Minibinder design against the thiamine biosynthesis protein ThiS

This site on ThiS from Verrucomicrobiota posed a problem of mixed chemistry. A binder had to cover hydrophobic side chains on a β-sheet, accommodate the charged residues around them, and offer hydrogen-bond partners to the backbone near the target's C-terminus. All structures here were computed, and each reported effect on binding came from calculation rather than experiment.

Target sequence: MNISLNDEPHEIAEGMKLKDFLVKLDLDDFNGWAIAINENVIPRDTFHAVVLHEGDKLLLIQATQGG

Starting binder sequence: DVIIVDVEELSEAGRRDIRRIEALGFNATVMIIPNPREGSVTFTLTAVRRSKPSEILTFTFVDRSSDKSEKRIKLALAVAIAAALSLIELQYGQ

Structure prediction before any mutation:
């Protein structure tokens, strides 16, 4: 299935969970990261329950401290 | 070129997360710094601890999207604030 991440297309397995997608991107520590799907900010405590669907638009932002 | 964002101009999610940062003992300021040469926008959140005002946390986020609409900027800002809150909660929260 096709999704977008930060306006770039990605083809992923159908029914992939958000956490599995983030691990695939080498994000094993979610501190300092936040995500919106289809213009909805996803609460961190719900990340484990999110399943991605065809056409989902993901916005992933990392905060960097100490700048 | 620095734009200080009023809390009233944030989305509901952004305002809620700012209030959570404030509840952890910080005064938060959000700034937008456009970079037209790069086609990007930088968001900065500065959190000053009320009990120790020399303790200042600065978080930076860069949005490189070509979509500069108010809707997109409010969305990106809400996500950026949520990301900063996660780091503040890690260090000062529970």

In the 94-residue starting binder, Thr58 and Thr60 of strand 3 made backbone hydrogen bonds with the target's Gly66 and Thr64. Helix 2 lay across the target's Ala34, Leu59, Ile61 and Ala63, and its Lys71 and Arg72 formed salt bridges with the target's Glu39 and Asp7. Each variant was compared with the parent, meaning the best design at that point. All edits were made in the binder.

1. Ala82 to Glu gave a predicted gain in binding. In helix 2, the alanine had only grazed the target's Ala34 and Val41, whereas glutamate packed against both. Its methylene groups probably supplied the reach that a methyl lacked. The binder's Lys71 also gained packing against the target's Glu39, and this variant became the parent.

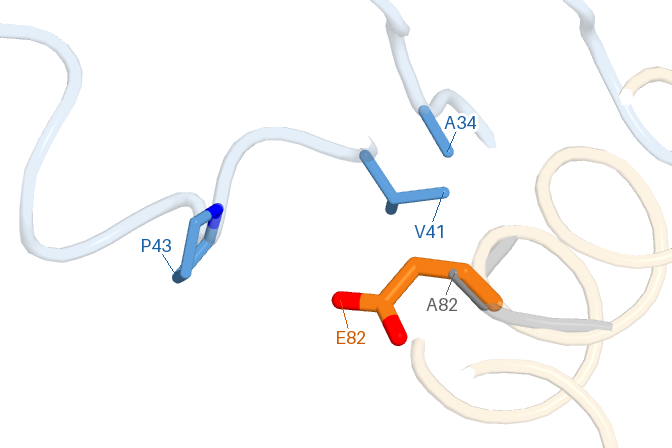
Ala82 to Glu near the target's Ala34, Val41 and Pro43, with the old side chain gray, the new one orange and target residues blue. The close-ups each come from a single predicted structure, whose polar contacts are dashed; the text counts only contacts that most of the models share.

2. Ala13 to Trp with Ala83 to Phe was predicted to destabilize the complex greatly. Position 13, in helix 1, lost its contact with the target's Val41. In helix 2, Phe83 added the target's Ala34 and Arg44 to the alanine's partners, Trp33 and Ala63, but several other binder contacts disappeared, including the hydrogen bond from Ser86 to the target's Gly32 backbone. Added bulk may have displaced the helix, though either edit could have been responsible.

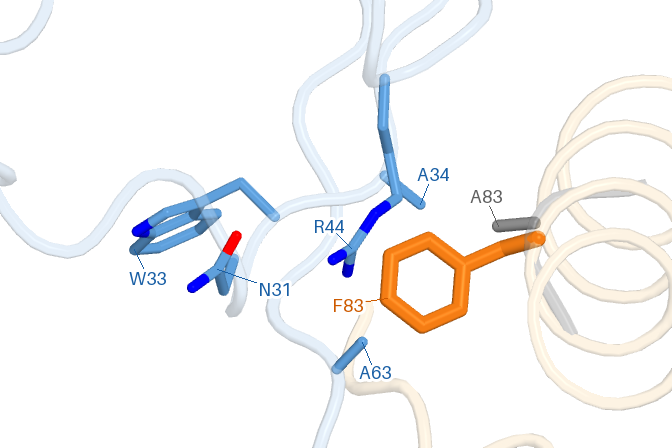
Ala83 to Phe near the target's Trp33, Ala34, Arg44 and Ala63, with the old binder laid onto the new pose.

3. Val79 to Ile made the design less likely to bind, by the model. From the middle of helix 2, valine had contacted the target's Ala34, Ile35, Ala36 and Ile61. Isoleucine reached Leu59 but gave up Ile35, suggesting that this hydrophobic patch had little room for an extra carbon.

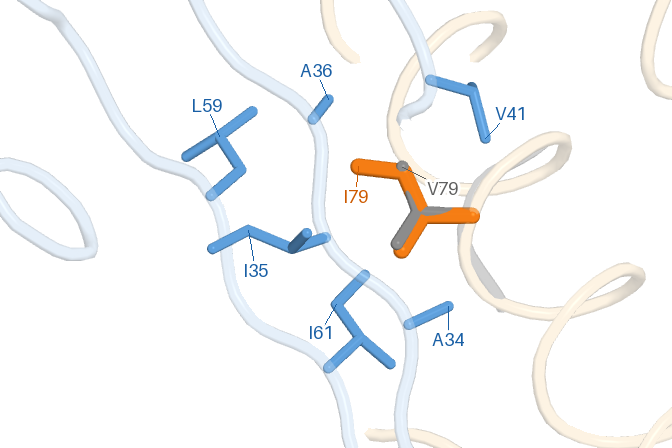
Val79 to Ile among the target's Ala34, Ile35, Ala36, Leu59 and Ile61.

4. Phe59 to Gln with Ala83 to Lys brought a large predicted loss. In the parent, Phe59 of strand 3 had rested against the target's Gln65, and Ala83 against its Trp33 and Ala63. The variant could not be placed reliably on the target, so its contacts were unknown. Both edits replaced nonpolar side chains with polar ones, and this pair alone could not apportion the damage.

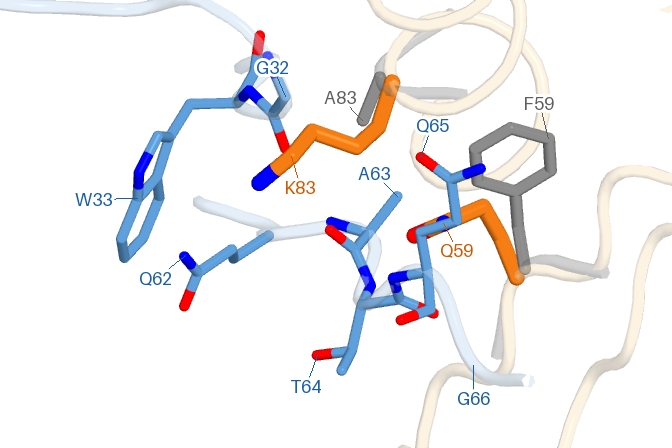
Phe59 to Gln and Ala83 to Lys near the target's Trp33, Ala63 and Gln65, with the variant laid onto the parent's pose.

5. Ala84 to Gly was predicted to destabilize the complex. Both residues lay only at the fringe of the target's Ala63. Elsewhere, the binder's Arg72 stopped packing against the target's Leu59, while Ser86 gained contact with the target's Arg44. Glycine's flexibility may have loosened helix 2, since little direct contact was at stake.

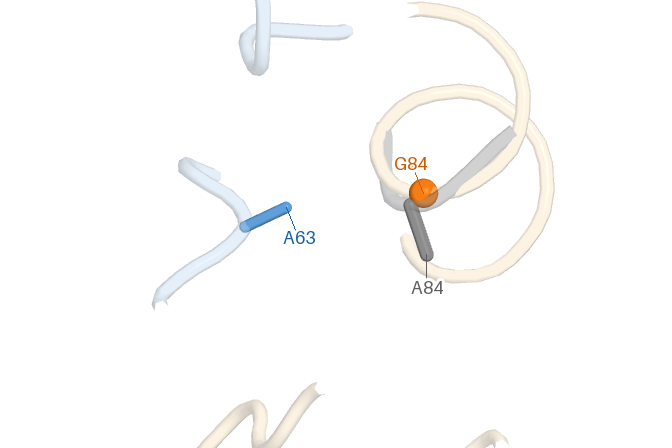
Ala84 to Gly beside the target's Ala63.

6. Lys71 to Arg left predicted binding essentially unchanged. Near the start of helix 2, either side chain packed against the target's Glu39 and formed a salt bridge with it. A long, positively charged residue seemed sufficient, and the parent kept its lysine.

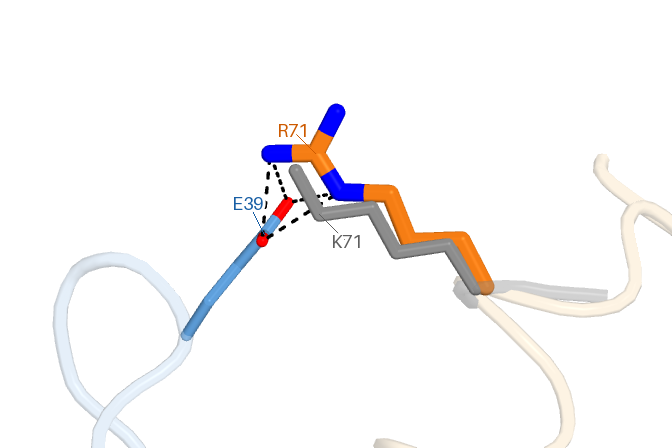
Lys71 to Arg beside the target's Glu39.

7. Asn35 to His with Phe61 to Met produced a large predicted gain. Position 35, in strand 1, had no consistent target contact in either form. In strand 3, Phe61 had contacted the target's Ile61, while methionine reached both Ile61 and Ala63. A flexible chain may have followed this surface better than a rigid ring, but neither edit was tested alone. Both were carried forward in the new parent.

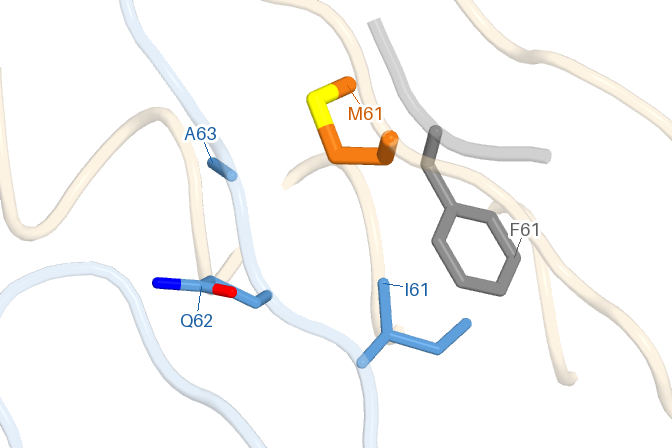
Phe61 to Met near the target's Ile61, Gln62 and Ala63.

8. Glu82 to Ala with Ala83 to Gly left the design less likely to bind, by the model. Position 82 drew back from the target's Ala34 and Val41, and Gly83 lacked the methyl that had packed against the target's Trp33 and Ala63. The binder's Ala80 also lost contact with the target's Ile61. Reversing the edit from variant 1 probably contributed, so the glycine's own cost remained uncertain.

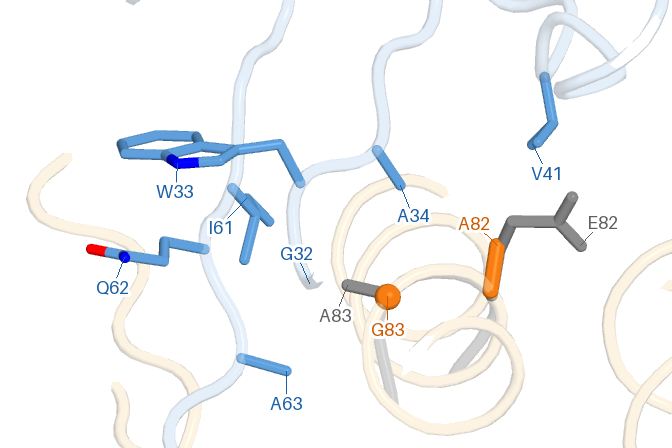
Glu82 to Ala and Ala83 to Gly near the target's Trp33, Ala34, Val41 and Ala63.

9. Ala80 to Val caused a large predicted loss. Alanine in helix 2 had sat against the target's Ile61, yet the larger valine held no stable target contact. The binder's Met61 lost the target's Ala63, although Phe59 picked it up, and Val79 lost the target's Ile35 and Ala36. A branched side chain apparently did not fit here and disturbed the packing around it.

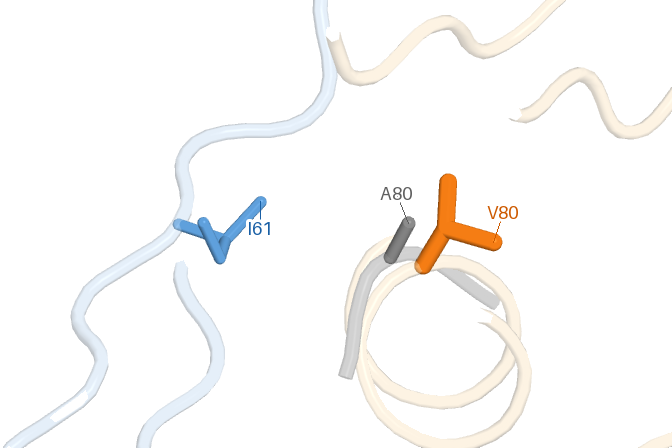
Ala80 to Val near the target's Ile61.

10. Phe59 to Gln, on its own, was predicted to destabilize the complex severely. The ring had lain against the target's Gln65, and without it the model again found no reliable binding arrangement. This edit could therefore have accounted for variant 4 without Lys83. Sitting between the two backbone-pairing threonines, an aromatic residue may have helped hold strand 3 in shape.

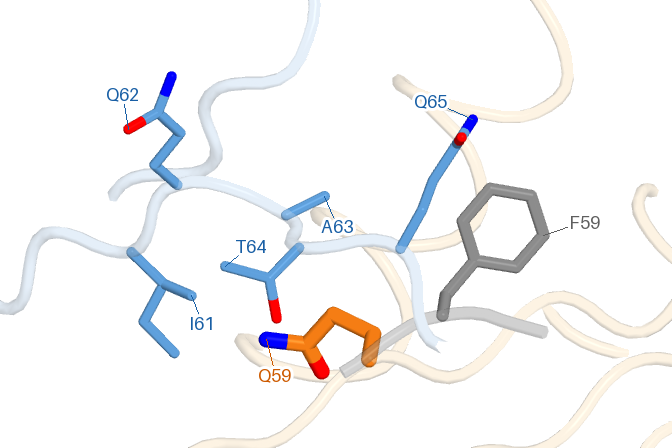
Phe59 to Gln beside the target's strand from Ile61 to Gln65.

11. Lys68 to Met with Lys71 to Arg made the design more likely to bind, by the model. Loop position 68 had no lasting target contact before or after. Arg71 kept the salt bridge to the target's Glu39 but not the packing, and the binder's Leu75 and Ala80 lost contact with the target's Ala36 and Ile61, respectively. The contacts did not explain the result. Arg71 alone had been neutral on an earlier parent, which pointed to Met68 or the combination. This variant became the parent.

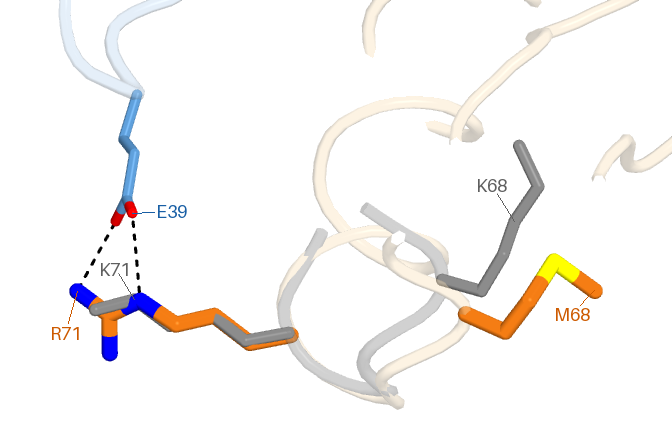
Lys68 to Met and Lys71 to Arg, shown with the target's Glu39.

12. Leu90 to Ser gave neither a predicted gain nor a clear loss. Leucine, near the end of helix 2, had packed against the target's Asn31, which serine only skimmed. This peripheral contact with a polar loop seemed to add little, and the edit was not kept.

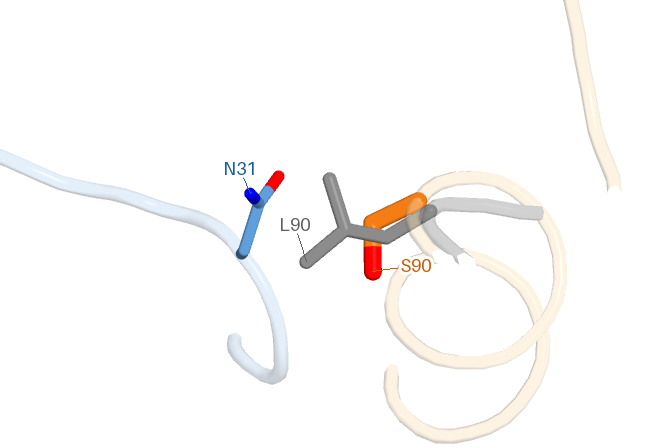
Leu90 to Ser beside the target's Asn31.

13. Phe59 to Tyr with Leu75 to Val made no appreciable difference to predicted binding. Tyrosine preserved the contact with the target's Gln65, consistent with a need for an aromatic ring at 59. In helix 2, the shorter Val75 still met the target's Glu39 but no longer reached Leu59. The pair was tolerated, but the parent stayed as it was.

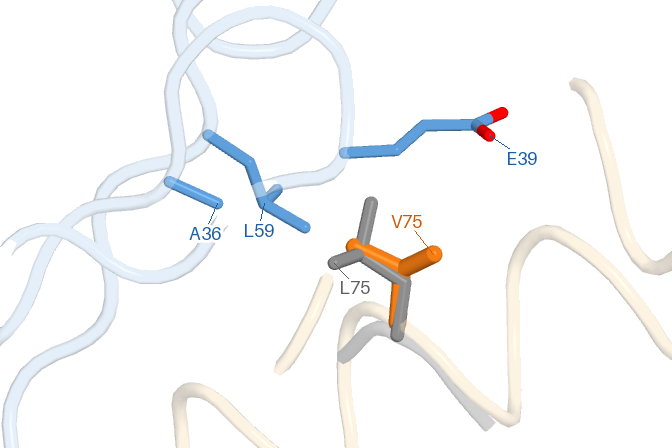
Leu75 to Val near the target's Ala36, Glu39 and Leu59.

14. Ser86 to Phe resulted in a predicted loss. This helix 2 serine had hydrogen-bonded to the backbone of the target's Gly32. Phenylalanine packed against the target's Asn31, Gly32 and Arg44 but could not make that bond. In such polar surroundings, extra packing apparently did not replace a hydrogen-bonding group.

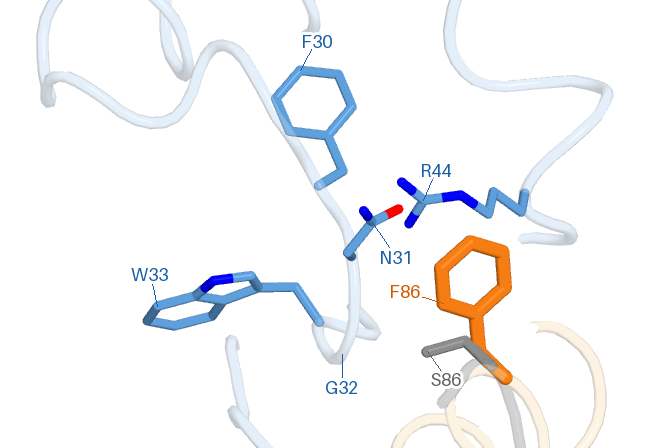
Ser86 to Phe near the target's Asn31, Gly32 and Arg44.

15. Met61 to Gly with Ser86 to Asp was about as likely to bind as the parent, by the model. Glycine gave up the packing against the target's Ile61 and Ala63. Aspartate kept the bond to the target's Gly32 backbone and added a salt bridge to its Arg44, while the binder's Ala13 and Leu75 regained the target's Val41 and Ala36. These gains may have offset the missing methionine, or position 61 may have needed little side chain. Neither edit was retained.

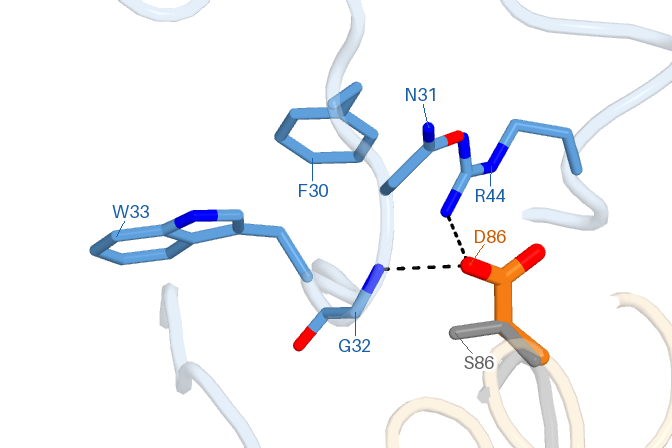
Ser86 to Asp near the target's Asn31, Gly32 and Arg44.

16. Thr58 to Val with Ala80 to Met led to a large predicted loss. Val58 preserved strand 3's backbone hydrogen bond to the target's Gly66. Met80 only brushed the target's Ile61 and Ala63, and the binder's Met61 and Leu87 both lost contact with Ala63. Given variant 9, crowding at position 80 was the likelier cause, although a cost from Val58 was not excluded.

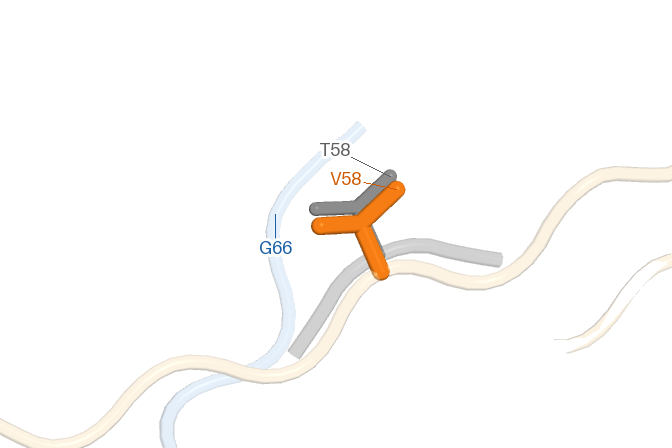
Thr58 to Val beside the target's Gly66.

The best design overall was variant 11, which carried Asn35 to His, Phe61 to Met, Lys68 to Met, Lys71 to Arg and Ala82 to Glu. It showed a large predicted gain over the start, and its interface was modelled with confidence.

Final binder sequence: DVIIVDVEELSEAGRRDIRRIEALGFNATVMIIPHPREGSVTFTLTAVRRSKPSEILTFTMVDRSSDMSERRIKLALAVAIEAALSLIELQYGQ

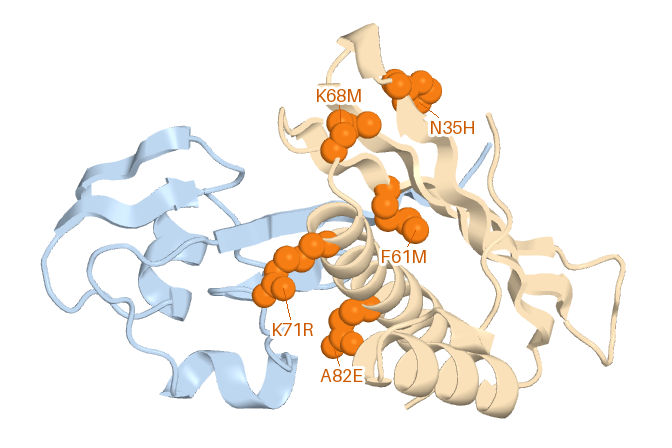
The whole final complex, with the target pale blue, the binder pale orange and side chains that differ from the start as orange spheres.

For this target, the predictions favored a binder strand paired with the backbone of the target's Thr64 and Gly66, with an aromatic residue at binder position 59 against Gln65. Methionine at 61 suited the target's Ile61 and Ala63, although its individual contribution was unresolved. Along the helix, the predictions favored a compact hydrophobic face: valine at 79, alanine at 80 and 84, and probably alanine at 83, with the longer Glu82 reaching the target's Ala34 and Val41. At the edges, lysine or arginine at 71 matched the target's Glu39, Arg72 met its Asp7, and a small hydrogen-bonding residue at 86 suited its Gly32 backbone. The changes to avoid, by the model, were extra bulk at 79 or 80, glycine within the helix, glutamine at 59 and phenylalanine at 86.